# Shaping a minibinder against zebrafish NUDT18

The target is the 8-oxo-dGDP phosphatase NUDT18 from Danio rerio: MDSQSSILEENLEKILRGEGLEFDSVAEQVDPVTLRKNVCYIVGAVIFNSKEEVLMVQEAKRECYGRWYLPAGRMEECESILEALQREVREEAGIDCQPITLLLVQEQGPRWVRFIFLAEETGGSLKTTAEADDESLQAHWWDRKSPLPLRAHDILSLIDAGLKYRRNPWFPVTQPVDFPCHVVCQRLFLTFISSRADADDRLWLLMSNNNTSHHPRLPIVVSFRTYISKAVSKLIEDCMPSSYISVHIRGILGVQHNGRIPGKTDGICFNTLVLLENTEEGAEIGSPPSLETDCYRWQEVTNQGLKAKIIERIKDGSVLPFQSL

The starting design is a 111-residue minibinder: SEKVRIHIIVEGSPEEIREFLKRVEEIARGLPLWVAIIREGNHVSIEISGDPEEVAKLALEILRIAAELGLKVYVEIEVDDPEKALEIAKEAIELAKKHGIDEVEIHIRVE

Folding the sequences together gives this model.
């Protein structure tokens, strides 16, 4: 096995483990995003006590005064995603917390992204009405049964996801990793599986042909429209001339963000697992679609251990969910 | 030749989405159109591009399937010719009304 294949396999293993990779493969002419100028990132926390009651805060803002919601708020300049989460929970509920895992990433295009975490209480004390301020009026543990005037009902599915994950995790702990990124984008783990009844599955990955690099890299697609998933469609249209293409975005393997330099590192890279399911009728069965460009190529994964790990993640759906609103 | 692009987004339960995709595949293969179907959980995005008459025909069949399964629907139409887009939008609205679809959002983008 040559050194380029070994480097690729190591990088794939890092992404599968949620460790991330240094970000360096996006065209320089794409303008960086800037937090609070053209992107808005929201953090929210699902926190349970020993009775499985969920932490709730009573809103102080005029438009939702007295209604209840999860601890949540906008990220500020120079914060990591985890720092923003801990700050918002402390400010709104008086509670110190330790993030456990992302539960869900939600988006309305590249300009609005919400990170929902399962977290645990590590200190502090519930904010009382005597401590009410512009952030919140108070905080309480909610038994999830008693009547409570909610700001919005969207949080009910988030609370349920947190409870289910706590009882029976179905994807590995996934937390944002500290890598700078200047745009909102996806690094694509775009896969094709060839299945035969009497043989082991074969696995192919779409790889980028970057002539300035000695080893192949996973494709990166930048998001420009109302939902991040549409960027996958643009790549497919650009490089796969088949008249019929079907793909399944399985979810997220990892999230990369740094935020240390406003206007330069305010972006997010999602490492996204994508399965190409169907191809044009009459296409050669067992082969990935033909590519119309020299910018990409299909690379078969021949390392049996790595192949098995990737196929397992695809088939089990053991990935962080990604939801377009 | 004149081209139209339609982007249909549907959302439903896992079982509804599985049935939807099965039925869409049966009618979408082999047509003189470009079709991309992207599934993300319970959310399916379908892009169709090609001849306006063929795109409209397929889009309305897909919308009929979505209506029969009770799926939420969002439609975006991208055209060079806004009159053709309005024709397609009117038919989509009538179909949604006929089948009692609660959530339909239609956007038209010229160029």
């Amino acid at each position: 096995m040559d050194s380029q294949s070994s480097i690729l396999e190591e990088n794939l293993e890092k992404i599968l483990r949620g460790e991330g990779l240094e970000f360096d493969s996006v065209a320089e002419q794409v303008d960086p995003v800037t937090l609070r100028k053209n992107v808005c990132y929201i953090v929210g926390a699902v926190i349970f006590n020993s009775k499985e009651e969920v932490l709730m805060v009573q809103e102080a803002k005029r438009e939702c005064y007295g209604r209840w919601y999860l601890p949540a708020g906008r990220m500020e300049e120079c914060e990591s995603i985890l720092e923003a989460l801990q700050r918002e929970v402390r400010e709104e509920a008086g509670i110190d917390c330790q993030p456990i895992t992302l539960l869900l990433v939600q988006e309305q295009g590249p300009r609005w992204v919400r990170f929902i975490f399962l977290a645990e209480e590590t200190g502090g004390s519930l904010k009382t009405t005597a401590e009410a301020d512009d952030e919140s009026l108070q905080a309480h543990w909610w038994d999830r049964k008693s009547p409570l005037p909610l700001r919005a009902h969207d949080i009910l599915s988030l609370i349920d996801a947190g409870l289910k994950y706590r009882r029976n995790p179905w994807f590995p702990v996934t937390q944002p990793v500290d890598f700078p990124c200047h745009v909102v984008c996806q690094r694509l783990f775009l896969t094709f599986i060839s299945s035969r009844a009497d043989a082991d599955d074969r696995l192919w990955l779409l790889m980028s042909n970057n002539n300035t690099s000695h080893h192949p890299r996973l494709p990166i697609v930048v998001s420009f429209r109302t939902y991040i998933s549409k960027a996958v469609s643009k790549l497919i249209e650009d490089c796969m001339p088949s008249s019929y293409i079907s793909v399944h975005i399985r979810g997220i393997l990892g999230v990369q963000h740094n935020g240390r330099i406003p206007g330069k590192t305010d972006g997010i890279c999602f490492n996204t697992l994508v399965l190409l399911e169907n191809t044009e009728e009459g296409a050669e069965i067992g082969s990935p679609p033909s590519l119309e460009t020299d910018c990409y190529r299909w690379q078969e994964v021949t390392n049996q251990g790595l192949k098995a790990k990737i196929i397992e993640r695809i088939k089990d759906g053991s990935v962080l969910p990604f939801q377009s609103l | 030749s004149e081209k139209v692009r339609i982007h249909i987004i549907v959302e439903g339960s896992p079982e509804e989405i599985r049935e939807f995709l099965k039925r869409v595949e049966e009618i979408a293969r082999g047509l003189p159109l470009w079709v991309a179907i992207i599934r993300e959980g319970n959310h399916v995005s379908i892009e169709i591009s090609g001849d306006p008459e063929e795109v409209a025909k397929l889009a309305l069949e897909i919308l009929r399937i979505a209506a029969e399964l009770g799926l939420k629907v969002y439609v975006e139409i991208e055209v060079d010719d806004p009159e053709k887009a309005l024709e397609i939008a009117k038919e989509a609205i009538e179909l949604a009304k006929k089948h009692g679809i609660d959530e339909v959002e239609i956007h038209i983008r010229v160029e």

The site centres on a target strand, Y244 to I249, and a neighbouring helix bearing K230, S233, I236 and E237, with the target's C-terminal residues at one side. The binder's second strand pairs with the target strand through backbone hydrogen bonds, while its first helix rests against target Y244.

All structures and binding effects described here are computed, not measured. Each step is compared with the current lead, initially the starting design.

## 1. R29→L

With R29→L, this binder is predicted to grip the target far worse. In the loop after the binder's first helix, R29 lies against target Y244 and T279 and hydrogen-bonds to the T279 backbone. Leucine's side chain cannot make that bond, which may explain the loss, though the variant has no reliable pose to inspect. The starting design remains the lead.

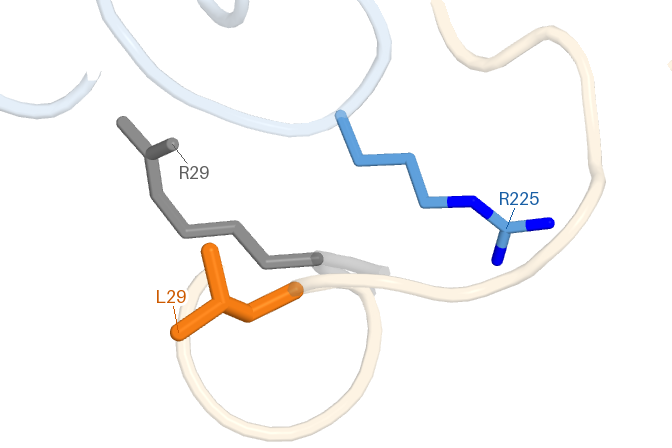
R29→L near target R225, with the old binder overlaid on the new pose, the old side chain gray, the new one orange and the target blue. In every panel, a dashed line is a polar contact in that particular model; a bond that most other predictions lack is treated as absent in the text.

## 2. R29→Y/W34→L/E76→Y

When R29→Y/W34→L/E76→Y is introduced, the modelled complex is far weaker. Besides replacing R29, this removes the second-strand tryptophan that touches target E237 and the fourth-strand glutamate that forms a salt bridge with target K230. No dependable pose emerges, and the damage cannot be assigned to any single substitution. None is kept.

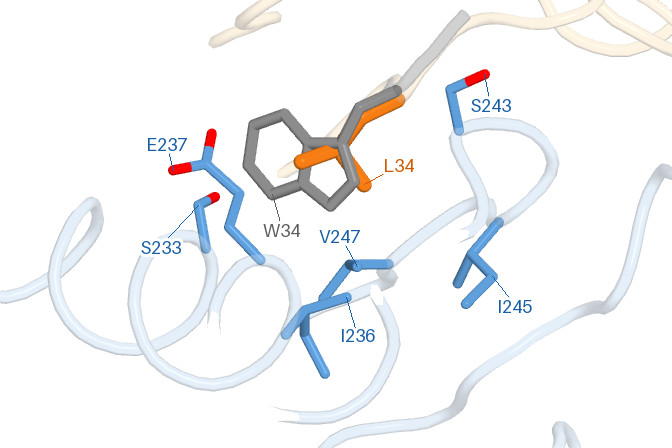
W34→L, with the old binder overlaid on the new pose, near target S233, I236, E237 and I245.

## 3. S45→W/S49→R/Y74→E

Under S45→W/S49→R/Y74→E, predicted affinity for the target goes up. Neither serine, on the binder's third strand, makes a lasting target contact. W45 now reaches target Y227, K230 and S324, and R49 forms a salt bridge with target E237. Binder position 74, on the fourth strand, has no stable contact in either form. Elsewhere, binder W34 gains contacts with target M240 and P241, while binder E76 loses its salt bridge.

A broad ring and a complementary charge plausibly bridge gaps that serine cannot, but their contributions are not separated. All three substitutions enter the current lead.

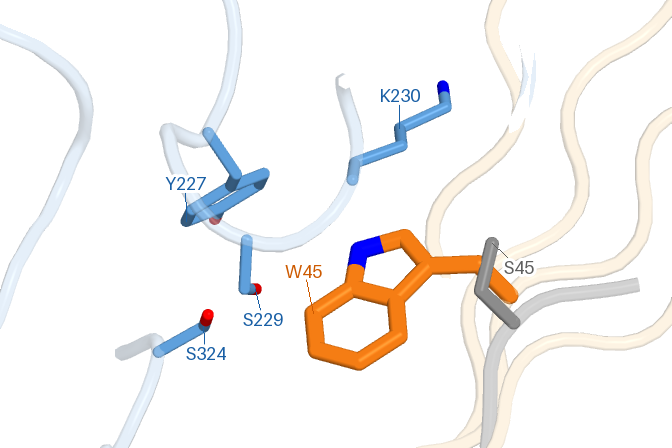
S45→W beside target Y227, S229, K230 and S324.

## 4. A36→F

With A36→F, the binder is expected to hold the target about as well as before. Alanine, on the second strand, only grazes target I245, whereas phenylalanine meets S233, I236, I245 and V247. However, binder R5 loses its salt bridge to target E237, and binder W34 lets go of target M240 and P241. The added packing may be offset by these losses, and the lead keeps alanine.

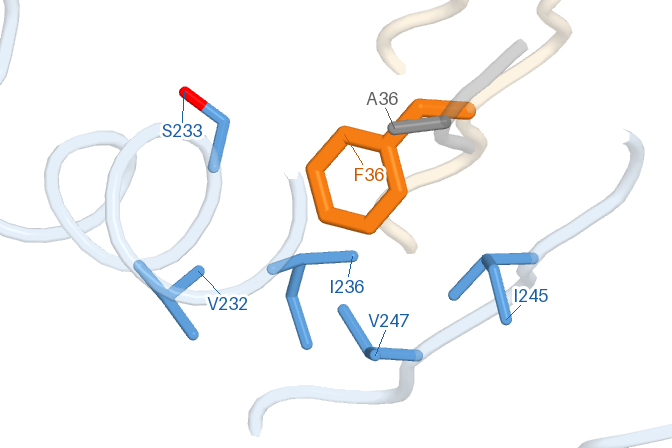
A36→F among target V232, S233, I236, I245 and V247.

## 5. W34→L

When W34→L is introduced alone, the predicted complex is much weaker. The binder's tryptophan fits against target I236, E237 and P241 and hydrogen-bonds to the M240 backbone. Leucine is shorter and branched, so it may fit this surface poorly, although its own contacts cannot be placed with confidence. W34 stays.

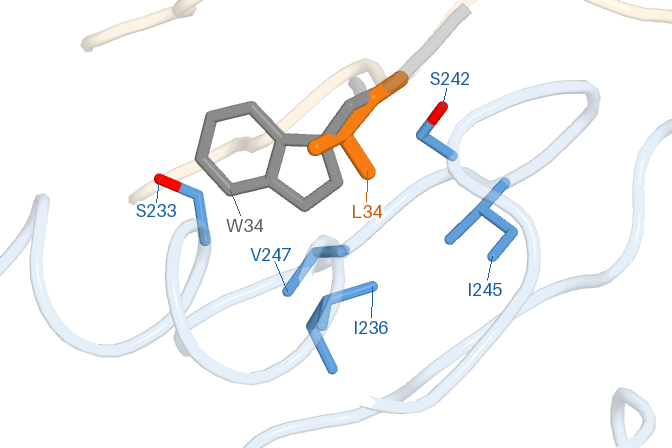
W34→L, with the old binder overlaid on the new pose, near target I236, S242, I245 and V247.

## 6. I38→V/W45→S

Under I38→V/W45→S, computed affinity goes down sharply. Binder I38 sits on the pairing strand against target S233, V247 and I249. Valine trims it by a carbon, while serine removes the ring that covers target Y227, K230 and S324. Lost nonpolar packing is a likely cause, but the pose is uncertain and neither change is isolated. The lead is unchanged.

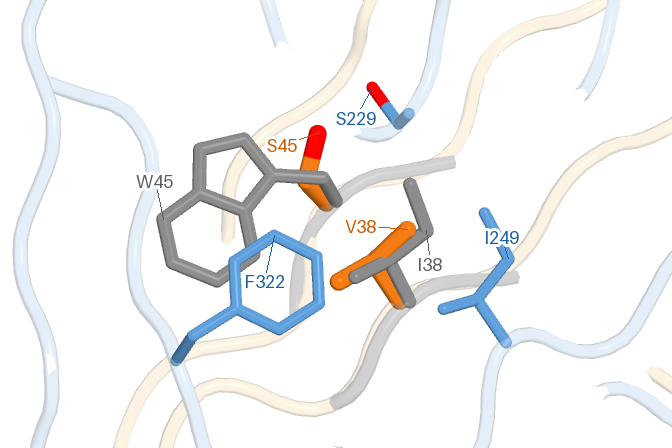
I38→V/W45→S, with the old binder overlaid on the new pose, near target S229, I249 and F322.

## 7. A28→V

With A28→V, the modelled grip on the target is far worse. A28, in the binder's first helix, sits directly against target Y244. Valine adds bulk close to the backbone and is less suited to helices, so crowding or helix strain could be responsible. No trustworthy pose settles the matter, and alanine is retained.

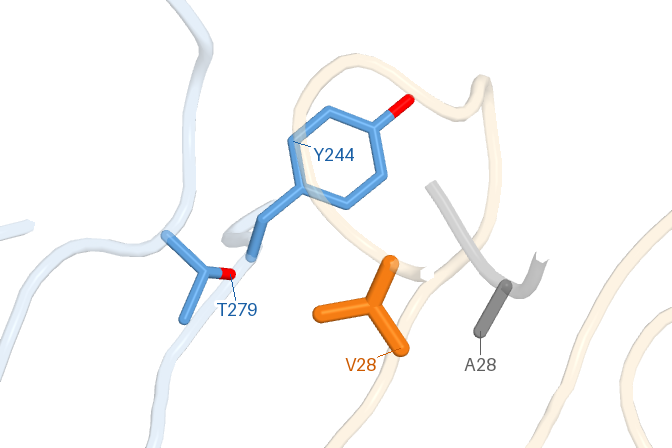
A28→V beside target Y244 and T279.

## 8. W34→M/W45→S

When W34→M/W45→S is introduced, the predicted strength of the complex is little different, although the binder sits differently. Binder M34 keeps contact with target I236 and E237, trades M240 and P241 for S233, S242 and V247, and pairs its backbone with S242. Binder S45 gives up the tryptophan's packing and merely brushes target S324.

Flexible methionine may adapt where leucine cannot, perhaps compensating for the missing ring at binder position 45. The lead keeps both tryptophans.

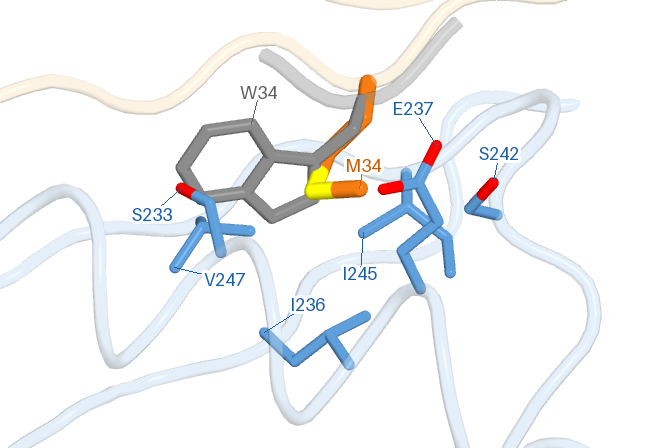
W34→M, with the old binder overlaid on the new pose, near target S233, I236, E237, S242 and V247.

## 9. A36→V

Under A36→V, affinity is predicted to rise. Where alanine hardly reaches target I245, valine settles against I236 on the target helix, although binder W34 loses its hydrogen bond to target M240. Since phenylalanine brings no net gain here, the position seems to suit a modest increase in nonpolar bulk. Valine's branching also favors strands. V36 joins the current lead.

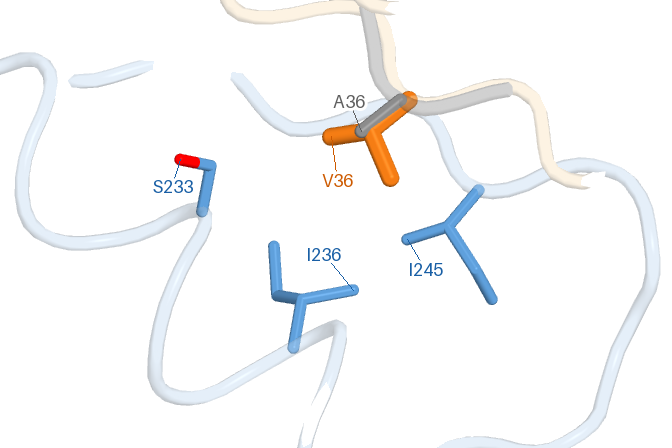
A36→V beside target S233, I236 and I245.

## 10. L31→I/I38→W/H43→Y

With L31→I/I38→W/H43→Y, the binder is predicted to hold the target far less well. In the lead, loop residue L31 and third-strand H43 only skim target S243 and S324, respectively, while I38 nestles among target K230, S233, V247 and I249. Overfilling that space with tryptophan is a reasonable suspicion, but combined changes and an unreliable pose leave it unproven. The variant is set aside.

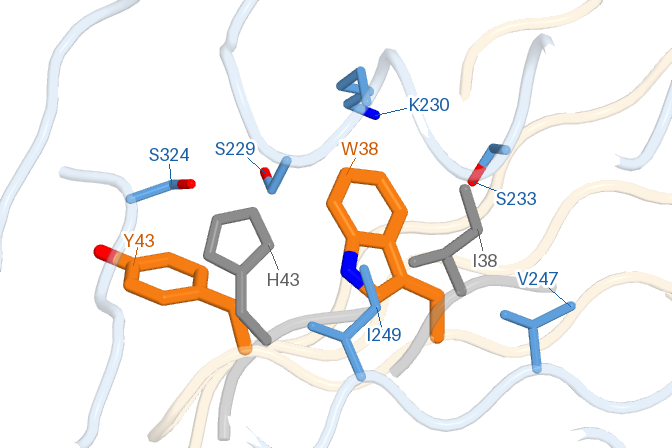
I38→W/H43→Y near target K230, S233, V247, I249 and S324.

## 11. W34→Y/H43→L

When W34→Y/H43→L is introduced, the computed complex is about as tight as the lead's. Binder Y34 loses tryptophan's contact with target I236 but still touches E237 and hydrogen-bonds to its backbone. Binder L43 makes fuller contact with target S324 than histidine does, while binder W45 loses touch with that residue. Gains and losses appear to balance, and neither substitution is carried forward.

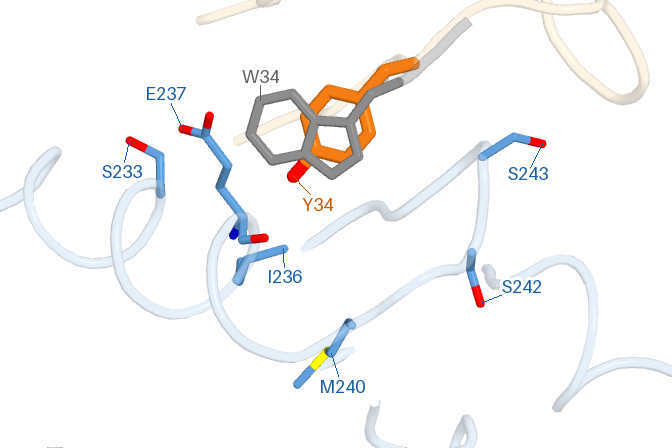
W34→Y near target I236, E237, M240 and S242.

## 12. H7→T/I37→V/H43→R

Under H7→T/I37→V/H43→R, modelled affinity goes up. On the binder's first strand, T7 gives up histidine's hydrogen bond and most of its contact with target K230, which now forms a salt bridge with binder E47. Binder V37 preserves isoleucine's backbone pairing and its contacts with target Y244 and S246. Binder R43 extends along target S324 and L325, hydrogen-bonding to their backbones.

Arginine's reach toward the target's C-terminus is an attractive explanation, though it is not tested alone. All three substitutions pass into the current lead.

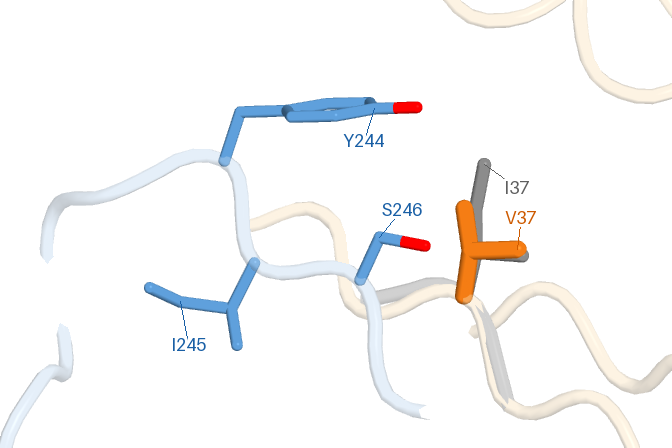
I37→V beside target Y244, I245 and S246.

## 13. V37→Q

With V37→Q, the expected grip stays about the same. Glutamine retains the strand pairing and packing and adds hydrogen bonds to target Y244 and S246. Such bonds may only repay the cost of stripping water from the polar groups. V37 remains in the lead.

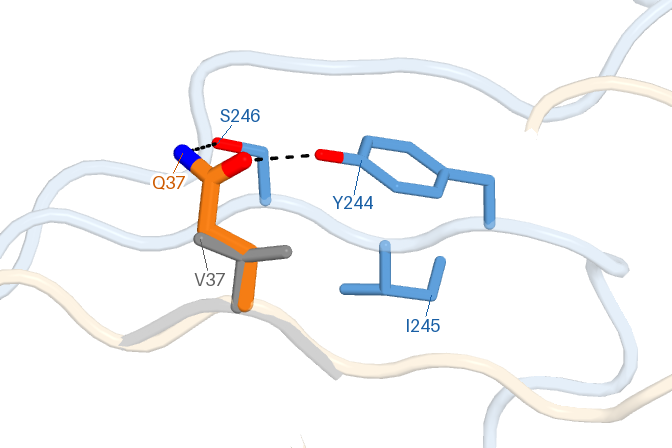
V37→Q beside target Y244, I245 and S246.

## 14. L33→T/E47→L

When L33→T/E47→L is introduced, predicted binding is essentially no different. Binder loop position 33 has only glancing contact with target S243 either way. On the third strand, L47 forfeits glutamate's salt bridge to target K230 and hydrogen bond to S233. New hydrogen bonds from binder R29 and L31 to target T279 and S243, respectively, may compensate. The lead stands.

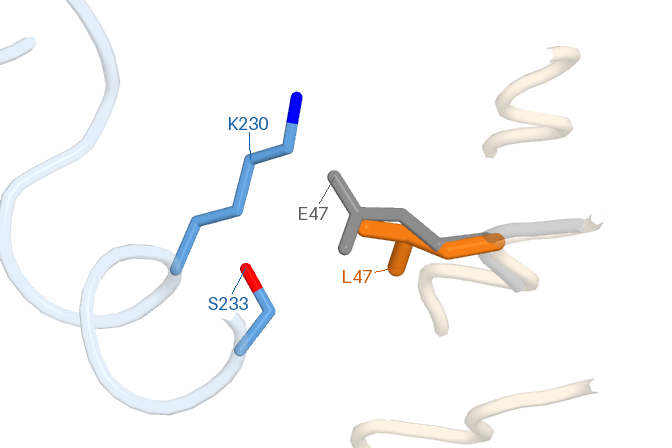
E47→L beside target K230 and S233.

## The resulting design

The best design is the lead from step 12, carrying H7→T/A36→V/I37→V/H43→R/S45→W/S49→R/Y74→E. Its interface is modelled with confidence, and it is predicted to bind far better than the start.

Its sequence is: SEKVRITIIVEGSPEEIREFLKRVEEIARGLPLWVVVIREGNRVWIEIRGDPEEVAKLALEILRIAAELGLKVEVEIEVDDPEKALEIAKEAIELAKKHGIDEVEIHIRVE

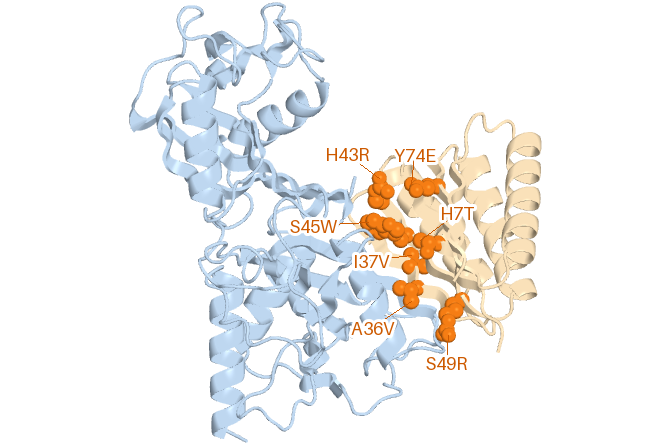
The whole final complex, with the target pale blue, the binder pale orange and side chains that differ from the start as orange spheres.

## What this target wants from a binder

The predictions favor a strand, binder residues 35 to 39, that pairs with the target backbone from I245 to I249 and turns moderately sized nonpolar side chains toward the target helix. Valine does best of the residues tried at binder position 36, and both variants that replace I38 fare badly, though each carries other changes. Position 37 is more forgiving, keeping its backbone bonds with isoleucine, valine or glutamine.

At binder position 34, the predictions favor tryptophan near target I236 and E237, with tyrosine or methionine tolerated in the combinations tried. On the third strand, the preferred design sets R43 against the target's C-terminus, W45 against target Y227 and K230, and R49 opposite target E237. Each arrives within a group of substitutions, and W45 is dispensable in the altered pose with M34.

The clearest things to avoid in the binder are leucine at 29 or 34 and valine in place of the small A28. Extra bulk or hydrogen bonds, as with F36 and Q37, do not by themselves raise predicted affinity.